Client: The target is a DUF721 domain-containing protein from Comamonadaceae, possibly just one domain of it: MEAPYLAHFAERIGISNSLRIAIDDVLPIGIRAYVKAGPWDEGNWCLLAENNSVAAKLRQLQPTLEAHLRTKGWDIKSTRIKVVKTDNA

The starting binder is a nanobody: QVQLQESGGGLVQPGGSLRLSCAASGSTDSIIAVGWYRQVPGKERELVATIWFNGGTNFADSARGRFTISRGNAKNTVYLQMNNLKPEDTAVYYCWSRTRGRLTRRTWGQGTQVTVSS

Computed backbone of the complex, before any changes:
Amino acid sequence: MEAPYLAHFAERIGISNSLRIAIDDVLPIGIRAYVKAGPWDEGNWCLLAENNSVAAKLRQLQPTLEAHLRTKGWDIKSTRIKVVKTDNA
Amino acid sequence: QVQLQESGGGLVQPGGSLRLSCAASGSTDSIIAVGWYRQVPGKERELVATIWFNGGTNFADSARGRFTISRGNAKNTVYLQMNNLKPEDTAVYYCWSRTRGRLTRRTWGQGTQVTVSS
Repeated sequence: MEAPYLAHFAERIGISNSLRIAIDDVLPIGIRAYVKAGPWDEGNWCLLAENNSVAAKLRQLQPTLEAHLRTKGWDIKSTRIKVVKTDNA
Repeated sequence: QVQLQESGGGLVQPGGSLRLSCAASGSTDSIIAVGWYRQVPGKERELVATIWFNGGTNFADSARGRFTISRGNAKNTVYLQMNNLKPEDTAVYYCWSRTRGRLTRRTWGQGTQVTVSS
């Protein structure tokens, strides 16, 4: 039972990583290192921003990111932005 | 729009090796991952290995260290090299693919039988 969950999780990560690579050249070079692949679930994709400033830039870019992905043929419904919290923040 | 054909299955003695092939046709430009599941009759399918076309491989614990997965030079064929085979590896092996245009579902092949016995 638990093994199917681990395999399923790994596949969602693989899909998210493929999407992150697909948008790399659309991201401004100054923020690329601070944007990580987040959860993908049934067409809904999360981007992880390392801080609020990166998240704000990503939110401004969301329509452009989604249009880029759709023009390239990617099967996505939506994107969302989440700030990655550190334990010692 | 992707079709998958497995080959390379057969009967092998314990400790032996087999190389399975998965040939993809159709809209192969859209493929982002190819992998293998196996099924013993009466049990659920078990993930064996995955290769992601932009990098990375994954293996089940039962396959790690014994199996490798790779793409052929033409890039439309994926190979599963299975070494040091054990009777527990006996199953029908299914190739699957995932495409960028259909992220939520896999395309499956018809399967190839691998039997490990003396």

Where does it sit?

Consultant: Its site includes the target's helical residues Glu11, Gly14, Ile15, Ser18, Leu19, Ile21 and Lys72, strand residue Trp40, and loop residues around Ala7, Glu42 and Trp74. Numbering runs sequentially along each chain, not by an antibody scheme. All structures are predictions, and the binding outcomes are computed from their interfaces, not measured. Each trial is compared with the reference, the best design so far.

Client: What does N54L+R100L+G101D do?

Consultant: It is predicted to weaken binding greatly. In the reference, CDR2 Asn54 hydrogen-bonds to target Ser18, and CDR3 Arg100 to the backbone of target Lys72. Leucine can make neither bond, and Asp101 may put negative charge near target Asp75. The variant has no reliable pose, so these explanations are inferences.

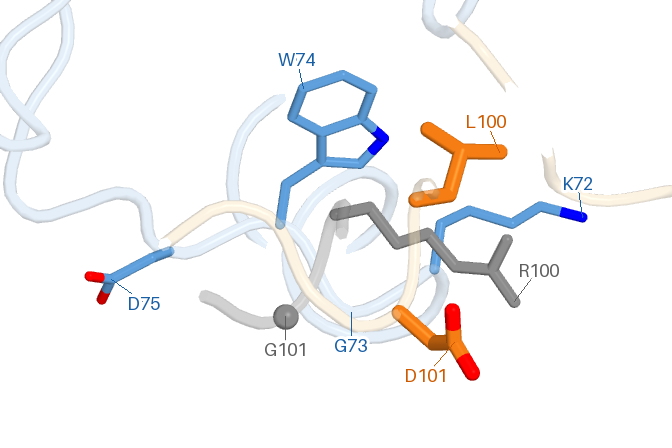
R100L+G101D near target Lys72, Gly73, Trp74 and Asp75, with old side chains gray, new ones orange and target residues blue. Throughout, dashed lines are the polar contacts of just the one model drawn; the discussion ignores those that don't recur across predictions.

Client: And N54S+R100D?

Consultant: The calculation strongly disfavors it, and cannot place the binder confidently. Arg100 lies along target Gly73 and Trp74, beside Asp75. A short, acidic aspartate probably suits that spot poorly, though Ser54 may contribute.

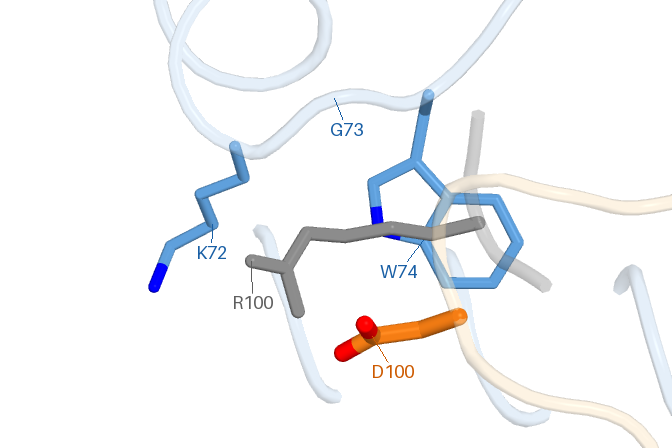
R100D beside target Lys72, Gly73 and Trp74.

Client: What about G101Y+R102K?

Consultant: Predicted binding is essentially unchanged, so the reference stays. Both CDR3 positions only graze the target. Tyr101 comes to rest against target Gly73, while Lys102 brushes target Asp75 as arginine does. The added contact brings no evident benefit.

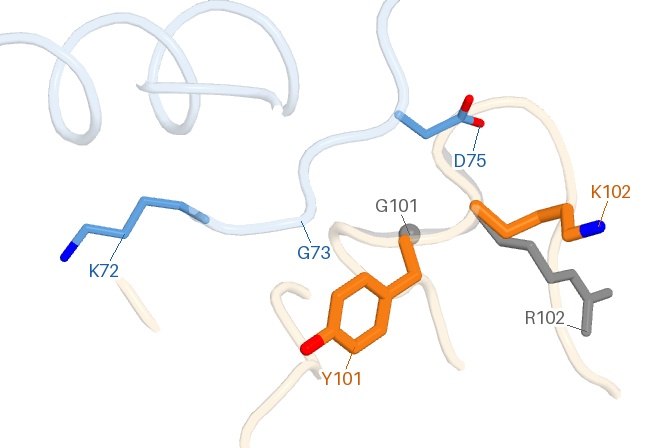
G101Y+R102K with target Lys72, Gly73 and Asp75.

Client: How does I32W+R100T fare?

Consultant: It is heavily disfavored by the calculation, with no dependable pose. CDR1 Ile32 and CDR3 Arg100 both lean on target Trp74. Tryptophan may crowd that ring, while threonine lacks arginine's reach and charge.

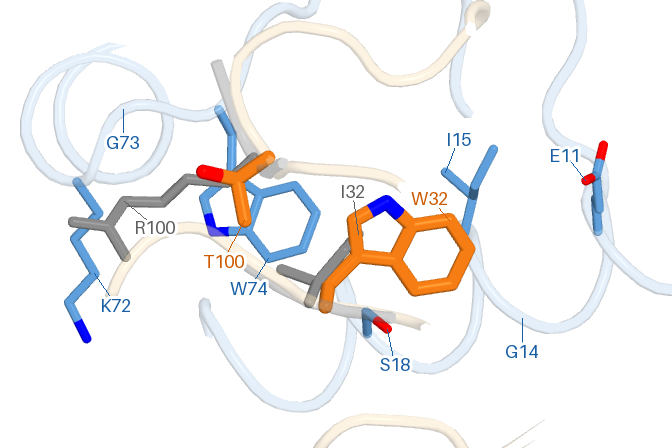
I32W+R100T with target residues including Ile15, Lys72 and Trp74.

Client: Suppose we make N54M+R98P+L103V.

Consultant: That is predicted to weaken binding sharply, and the placement is uncertain. In the reference CDR3, Arg98 forms a salt bridge with target Glu11, and Leu103 nestles among target Ile15, Leu19, Trp40 and Trp74. Proline removes the charge and constrains the backbone, valine may underfill that hydrophobic patch, and Met54 gives up asparagine's polar group.

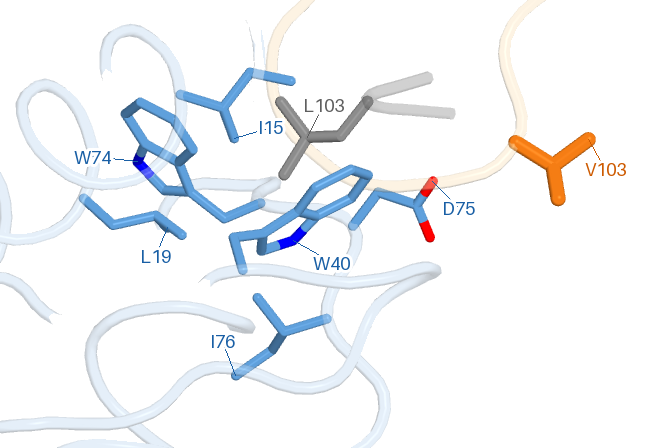
L103V, overlaid on the reference pose, among target Ile15, Leu19, Trp40 and Trp74.

Client: What happens with W96Q+R100Q?

Consultant: The calculation disfavors it by a wide margin and finds no trustworthy pose. CDR3 Trp96 only skims target Glu11, though it could support the loop. Gln100 can donate hydrogen bonds but is neutral, which hints that charge matters there.

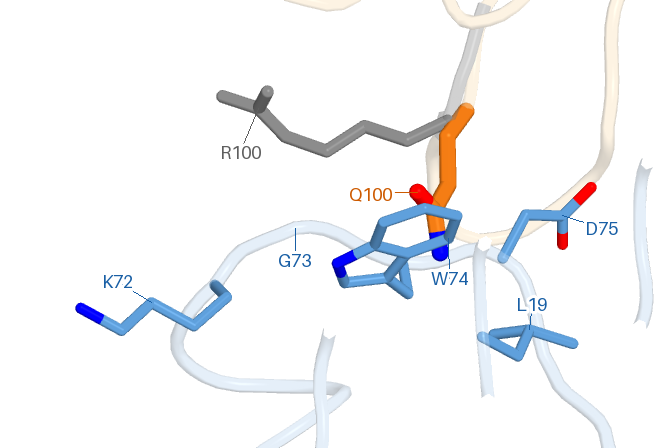
R100Q, overlaid on the reference pose, near target Lys72, Trp74 and Asp75.

Client: And R102Y+L103F+R106V?

Consultant: Binding is predicted to weaken greatly, with the pose unresolved. Binder position 102 is peripheral, but Arg106 in CDR3 also forms a salt bridge with target Glu11, which valine cannot. Phe103 stays hydrophobic, yet its flat ring may not fit leucine's space.

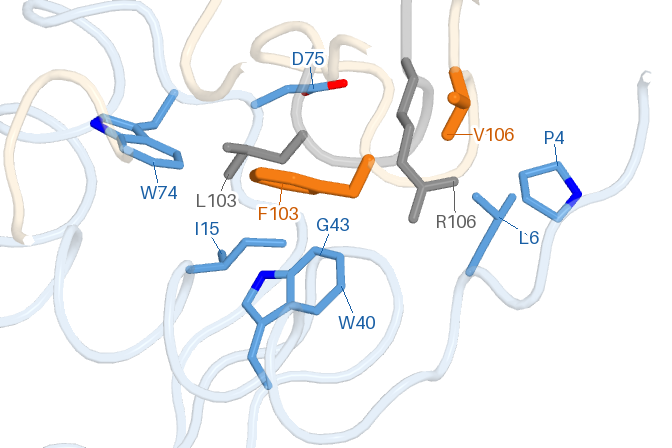
L103F+R106V with target residues including Leu6, Ile15, Trp40 and Trp74.

Client: How about R100Y+R102N+R106F?

Consultant: It is strongly disfavored by the calculation, and no convincing complex emerges. The binder gives up positive charges next to target Asp75 and Glu11 together. The aromatic rings apparently cannot compensate.

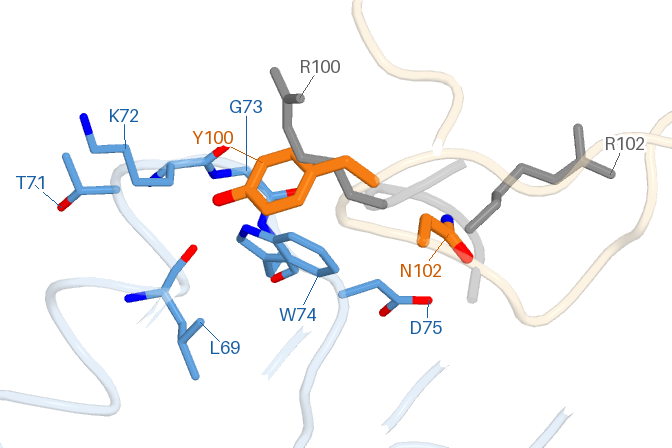
R100Y+R102N, overlaid on the reference pose, near target Lys72, Trp74 and Asp75.

Client: What does N54Q+R98Y do?

Consultant: It is predicted to strengthen binding and becomes the reference. Binder Tyr98 trades the salt bridge for a hydrogen bond to target Glu11, and lies against both Glu11 and Ile15. A ring with a hydroxyl plausibly suits that partly polar, partly hydrophobic surface. Binder Gln54 loses the bond to target Ser18 but still touches Ile21. Elsewhere, binder Gly101 gains a backbone hydrogen bond with target Gly73, and framework Leu47 shifts from target Ala7 to His8. Neither edit can be credited alone.

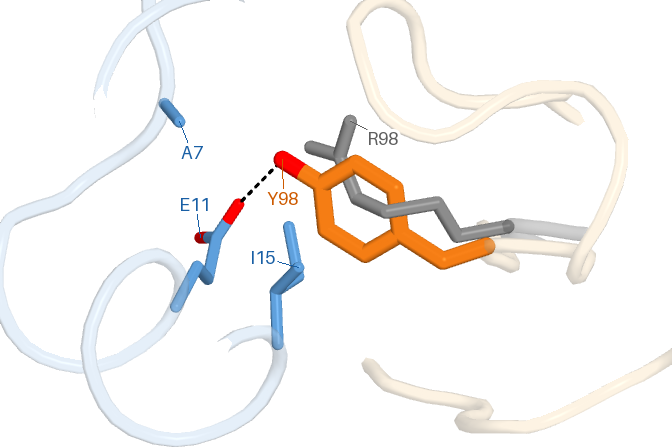
R98Y beside target Ala7, Glu11 and Ile15.

Client: From there, what about I32L+Q54N+T104G?

Consultant: The calculation strongly disfavors it, leaving the pose in doubt. Asn54 is compatible with the starting complex, so the other edits are likelier causes. Leu32 alters the shape presented to target Trp74, while Gly104 removes the CDR3 side chain touching target Glu42 and may loosen the loop.

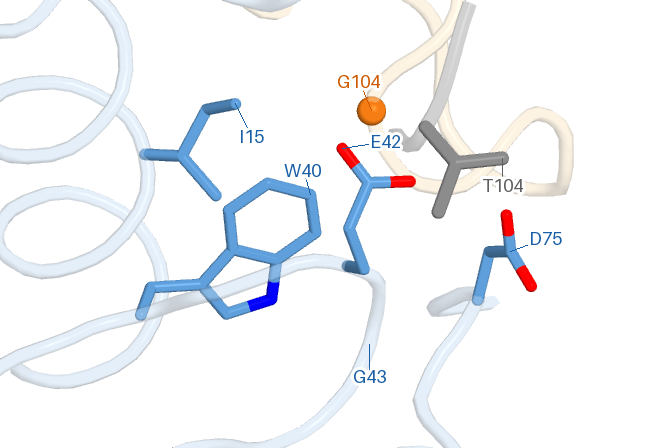
T104G, overlaid on the reference pose, near target Trp40, Glu42 and Gly43.

Client: And I32R+Y98P+R106S?

Consultant: That is predicted to weaken binding severely, without a credible pose. Binder Tyr98 and Arg106 both bond to target Glu11 in the reference, and Arg106 also reaches the backbone of target Tyr5. Proline and serine probably abandon those interactions, while Arg32 brings charge to a hydrophobic contact.

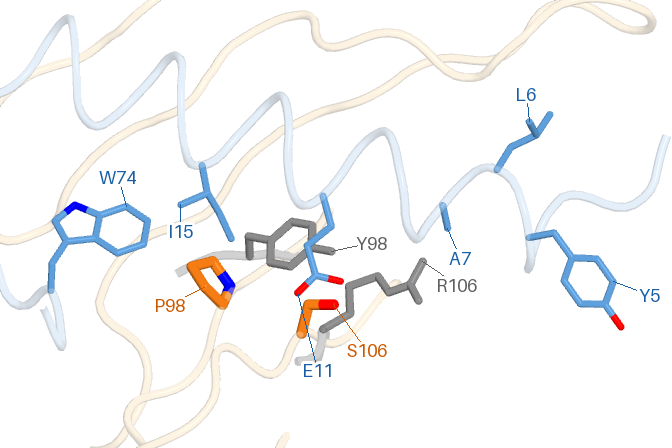
Y98P+R106S with target residues including Tyr5, Glu11 and Ile15.

Client: How does R100K+R102L+L103F come out?

Consultant: It is heavily disfavored by the calculation, and the binder's position is unsettled. Lys100 preserves the charge, and Leu102 replaces a marginal contact with target Asp75. Phe103 appears again, adding to the suspicion that the patch by target Trp40 prefers leucine's shape.

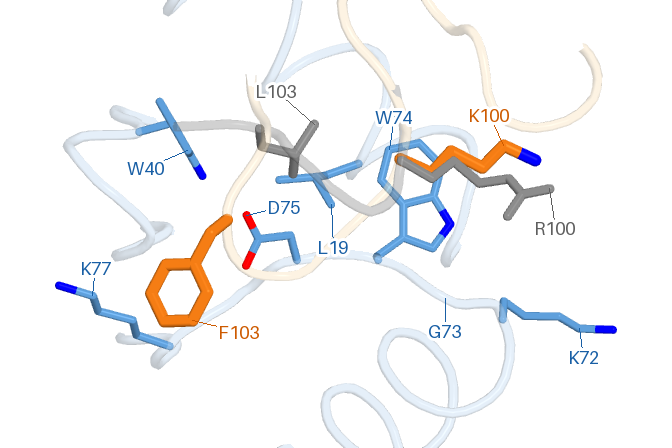
R100K+L103F, overlaid on the reference pose, near target Leu19, Trp40, Lys72 and Trp74.

Client: What about W96Y+R100K+T107I?

Consultant: The calculation favors it, so all three edits enter the reference. Binder Tyr96 rests against target Glu11, as Trp96 does in the preceding reference. Lys100 keeps the contact with target Trp74 and the backbone pairing with Asp75, but drops the bond to Lys72. Position 107 in CDR3 makes no lasting contact either way, and binder Gly101 and Leu103 lose backbone hydrogen bonds. These contacts do not explain the gain. They do show that Lys100 can be accommodated, which points to the other edits in the previous trial.

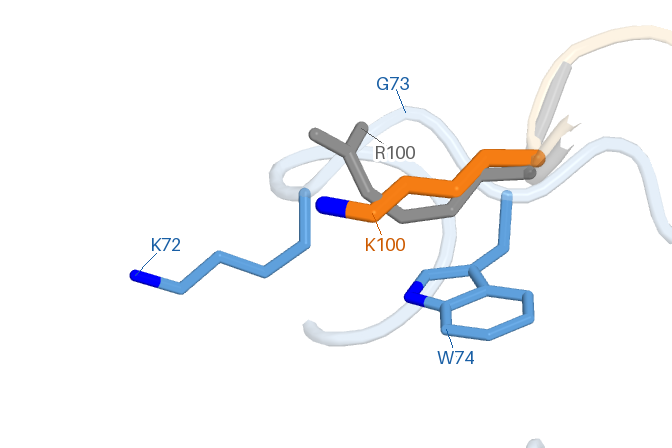
R100K beside target Lys72, Gly73 and Trp74.

Client: And W52N+G101N+T104H?

Consultant: It is predicted to weaken binding greatly. CDR2 Trp52 covers target Glu11, Gly14 and Ile15, where glycine's lack of a side chain leaves room for a broad ring. Asn52 makes no stable contact. Binder His104 loses target Glu42, Leu103 loses target Leu19, and Asn101 stays marginal. Lys100 gains a bond to the target's Lys72 backbone, but that apparently cannot offset the lost packing.

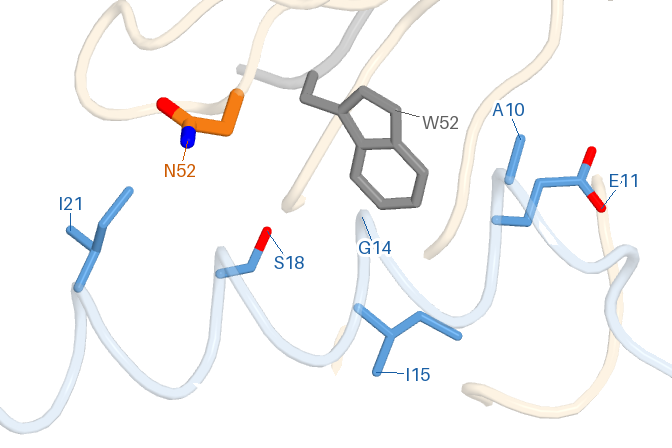
W52N facing target residues including Glu11, Gly14 and Ile15.

Client: What happens with G101S+R106Q?

Consultant: The calculation strongly disfavors it and yields no secure pose. Binder Arg106 now bonds to the backbone of target Leu6 as well as pairing with Glu11. Glutamine is shorter and cannot form a salt bridge. Since position 101 accepts tyrosine in an earlier trial, Gln106 is the likelier cause, though it is not isolated.

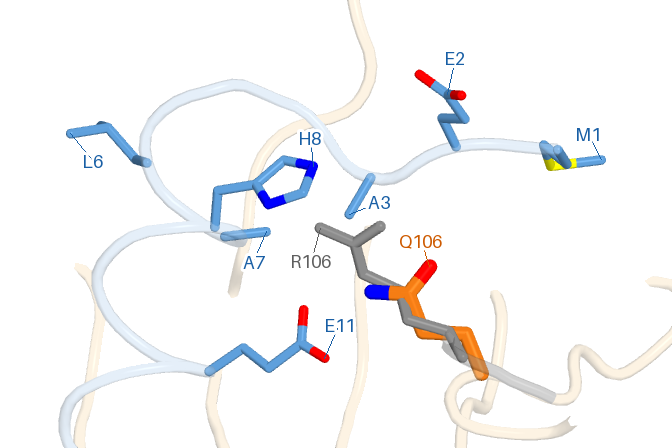
R106Q with target residues including Leu6, Ala7, His8 and Glu11.

Client: How about Y96N+L103S?

Consultant: Binding is predicted to weaken sharply, and the pose is unreliable. Both edits make the binder's side chains small and polar. Asn96 removes the ring against target Glu11, and Ser103 would leave the hydrophobic patch around target Ile15 and Trp40 largely uncovered.

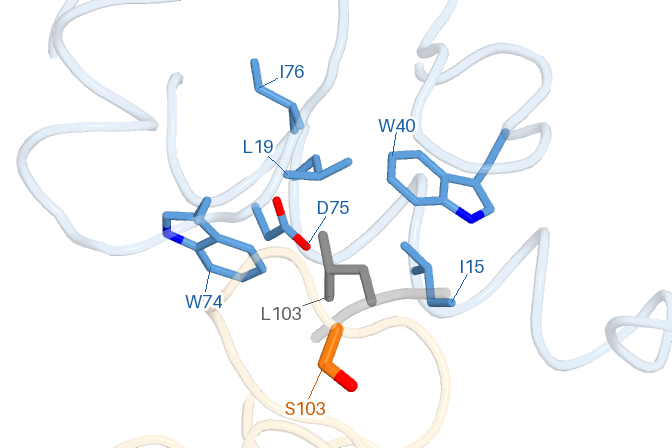
L103S, overlaid on the reference pose, among target Ile15, Leu19, Trp40 and Trp74.

Client: And K100W+T104Y?

Consultant: It is disfavored by the calculation to a large degree, with no clear placement. Trp100 replaces a flexible, positive side chain beside target Trp74 and Asp75 with a rigid, neutral one. Tyr104 may be too bulky for threonine's spot by target Glu42.

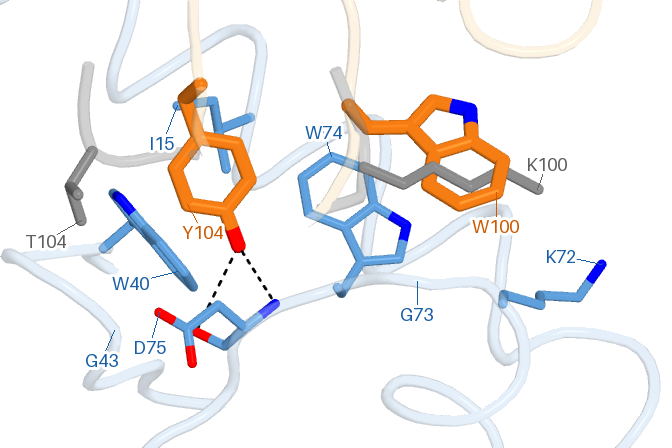
K100W+T104Y with target residues including Trp40, Trp74 and Asp75.

Client: What does K100R+L103I+R106F do?

Consultant: It is predicted to weaken binding greatly, again without a firm pose. Earlier references carry Arg100, so suspicion falls on the other edits. Phe106 cannot pair with target Glu11, and Ile103 branches closer to the backbone than leucine, which may spoil its fit.

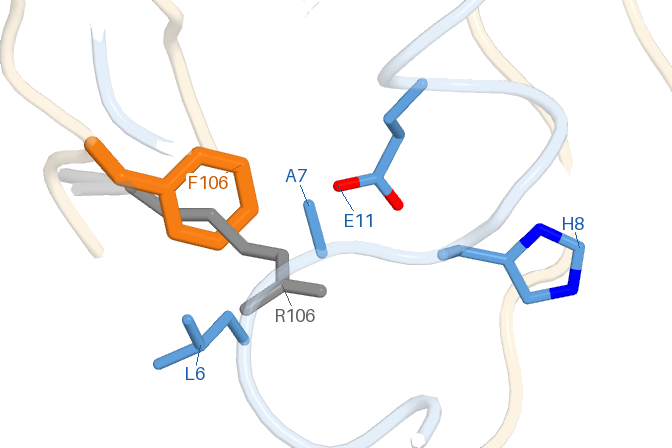
R106F, overlaid on the reference pose, near target Leu6, Ala7, His8 and Glu11.

Client: What about I32F+K100Q?

Consultant: The calculation strongly disfavors it, and the complex is poorly defined. Binder Phe32 may crowd target Trp74, while Gln100 removes the positive charge near target Asp75. Either could be responsible.

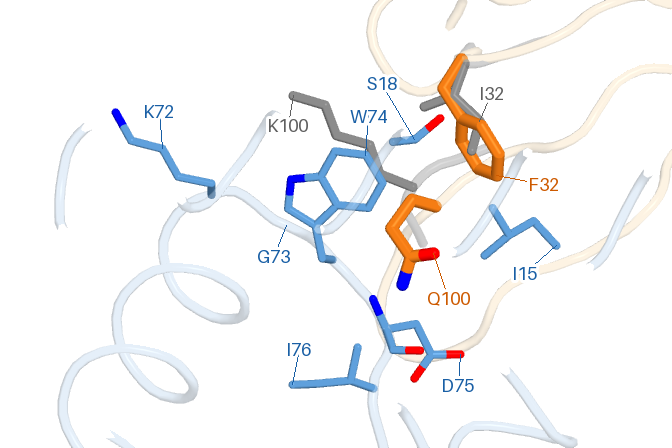
I32F+K100Q, overlaid on the reference pose, near target Lys72, Trp74 and Asp75.

Client: Which design is best overall?

Consultant: The one carrying N54Q+W96Y+R98Y+R100K+T107I. It has a confidently modelled interface and is predicted to bind far more strongly than the start: QVQLQESGGGLVQPGGSLRLSCAASGSTDSIIAVGWYRQVPGKERELVATIWFQGGTNFADSARGRFTISRGNAKNTVYLQMNNLKPEDTAVYYCYSYTKGRLTRRIWGQGTQVTVSS

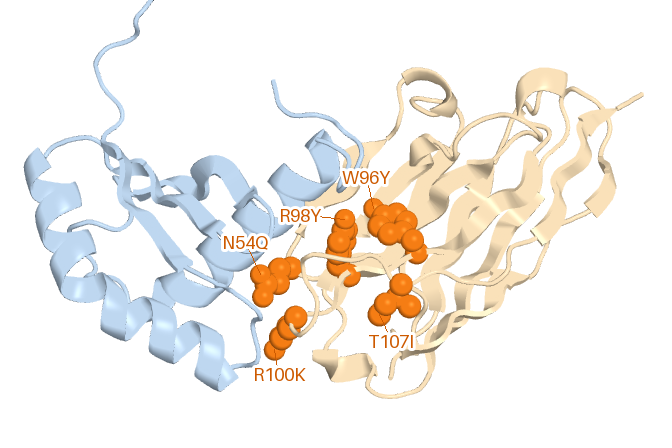
The whole final complex, with the target pale blue, the binder pale orange and side chains that differ from the start as orange spheres.

Client: So what does this target want from a binder?

Consultant: The predictions favor surrounding target Glu11 with a salt bridge from binder Arg106, hydrogen bonds from Tyr98 and framework Tyr37, and the ring of Tyr96. They favor hydrophobic cover of matching shape: binder Trp52 over target Gly14 and Ile15, Leu103 among target Ile15, Leu19, Trp40 and Trp74, and Ile32 against target Trp74. Binder position 100 appears to need a long, positive side chain, lysine or arginine, with its backbone paired to target Asp75. At the edges, binder Gln54 meets target Ile21 and Thr104 meets target Glu42, while positions 101 and 102 allow some variation.

The calculation disfavors variants with a neutral or acidic residue at binder position 100, proline at 98, or replacements for Ile32, Trp52, Leu103, Thr104 or Arg106, even conservative ones where tried. Every trial combines edits, so these preferences for individual positions remain inferences.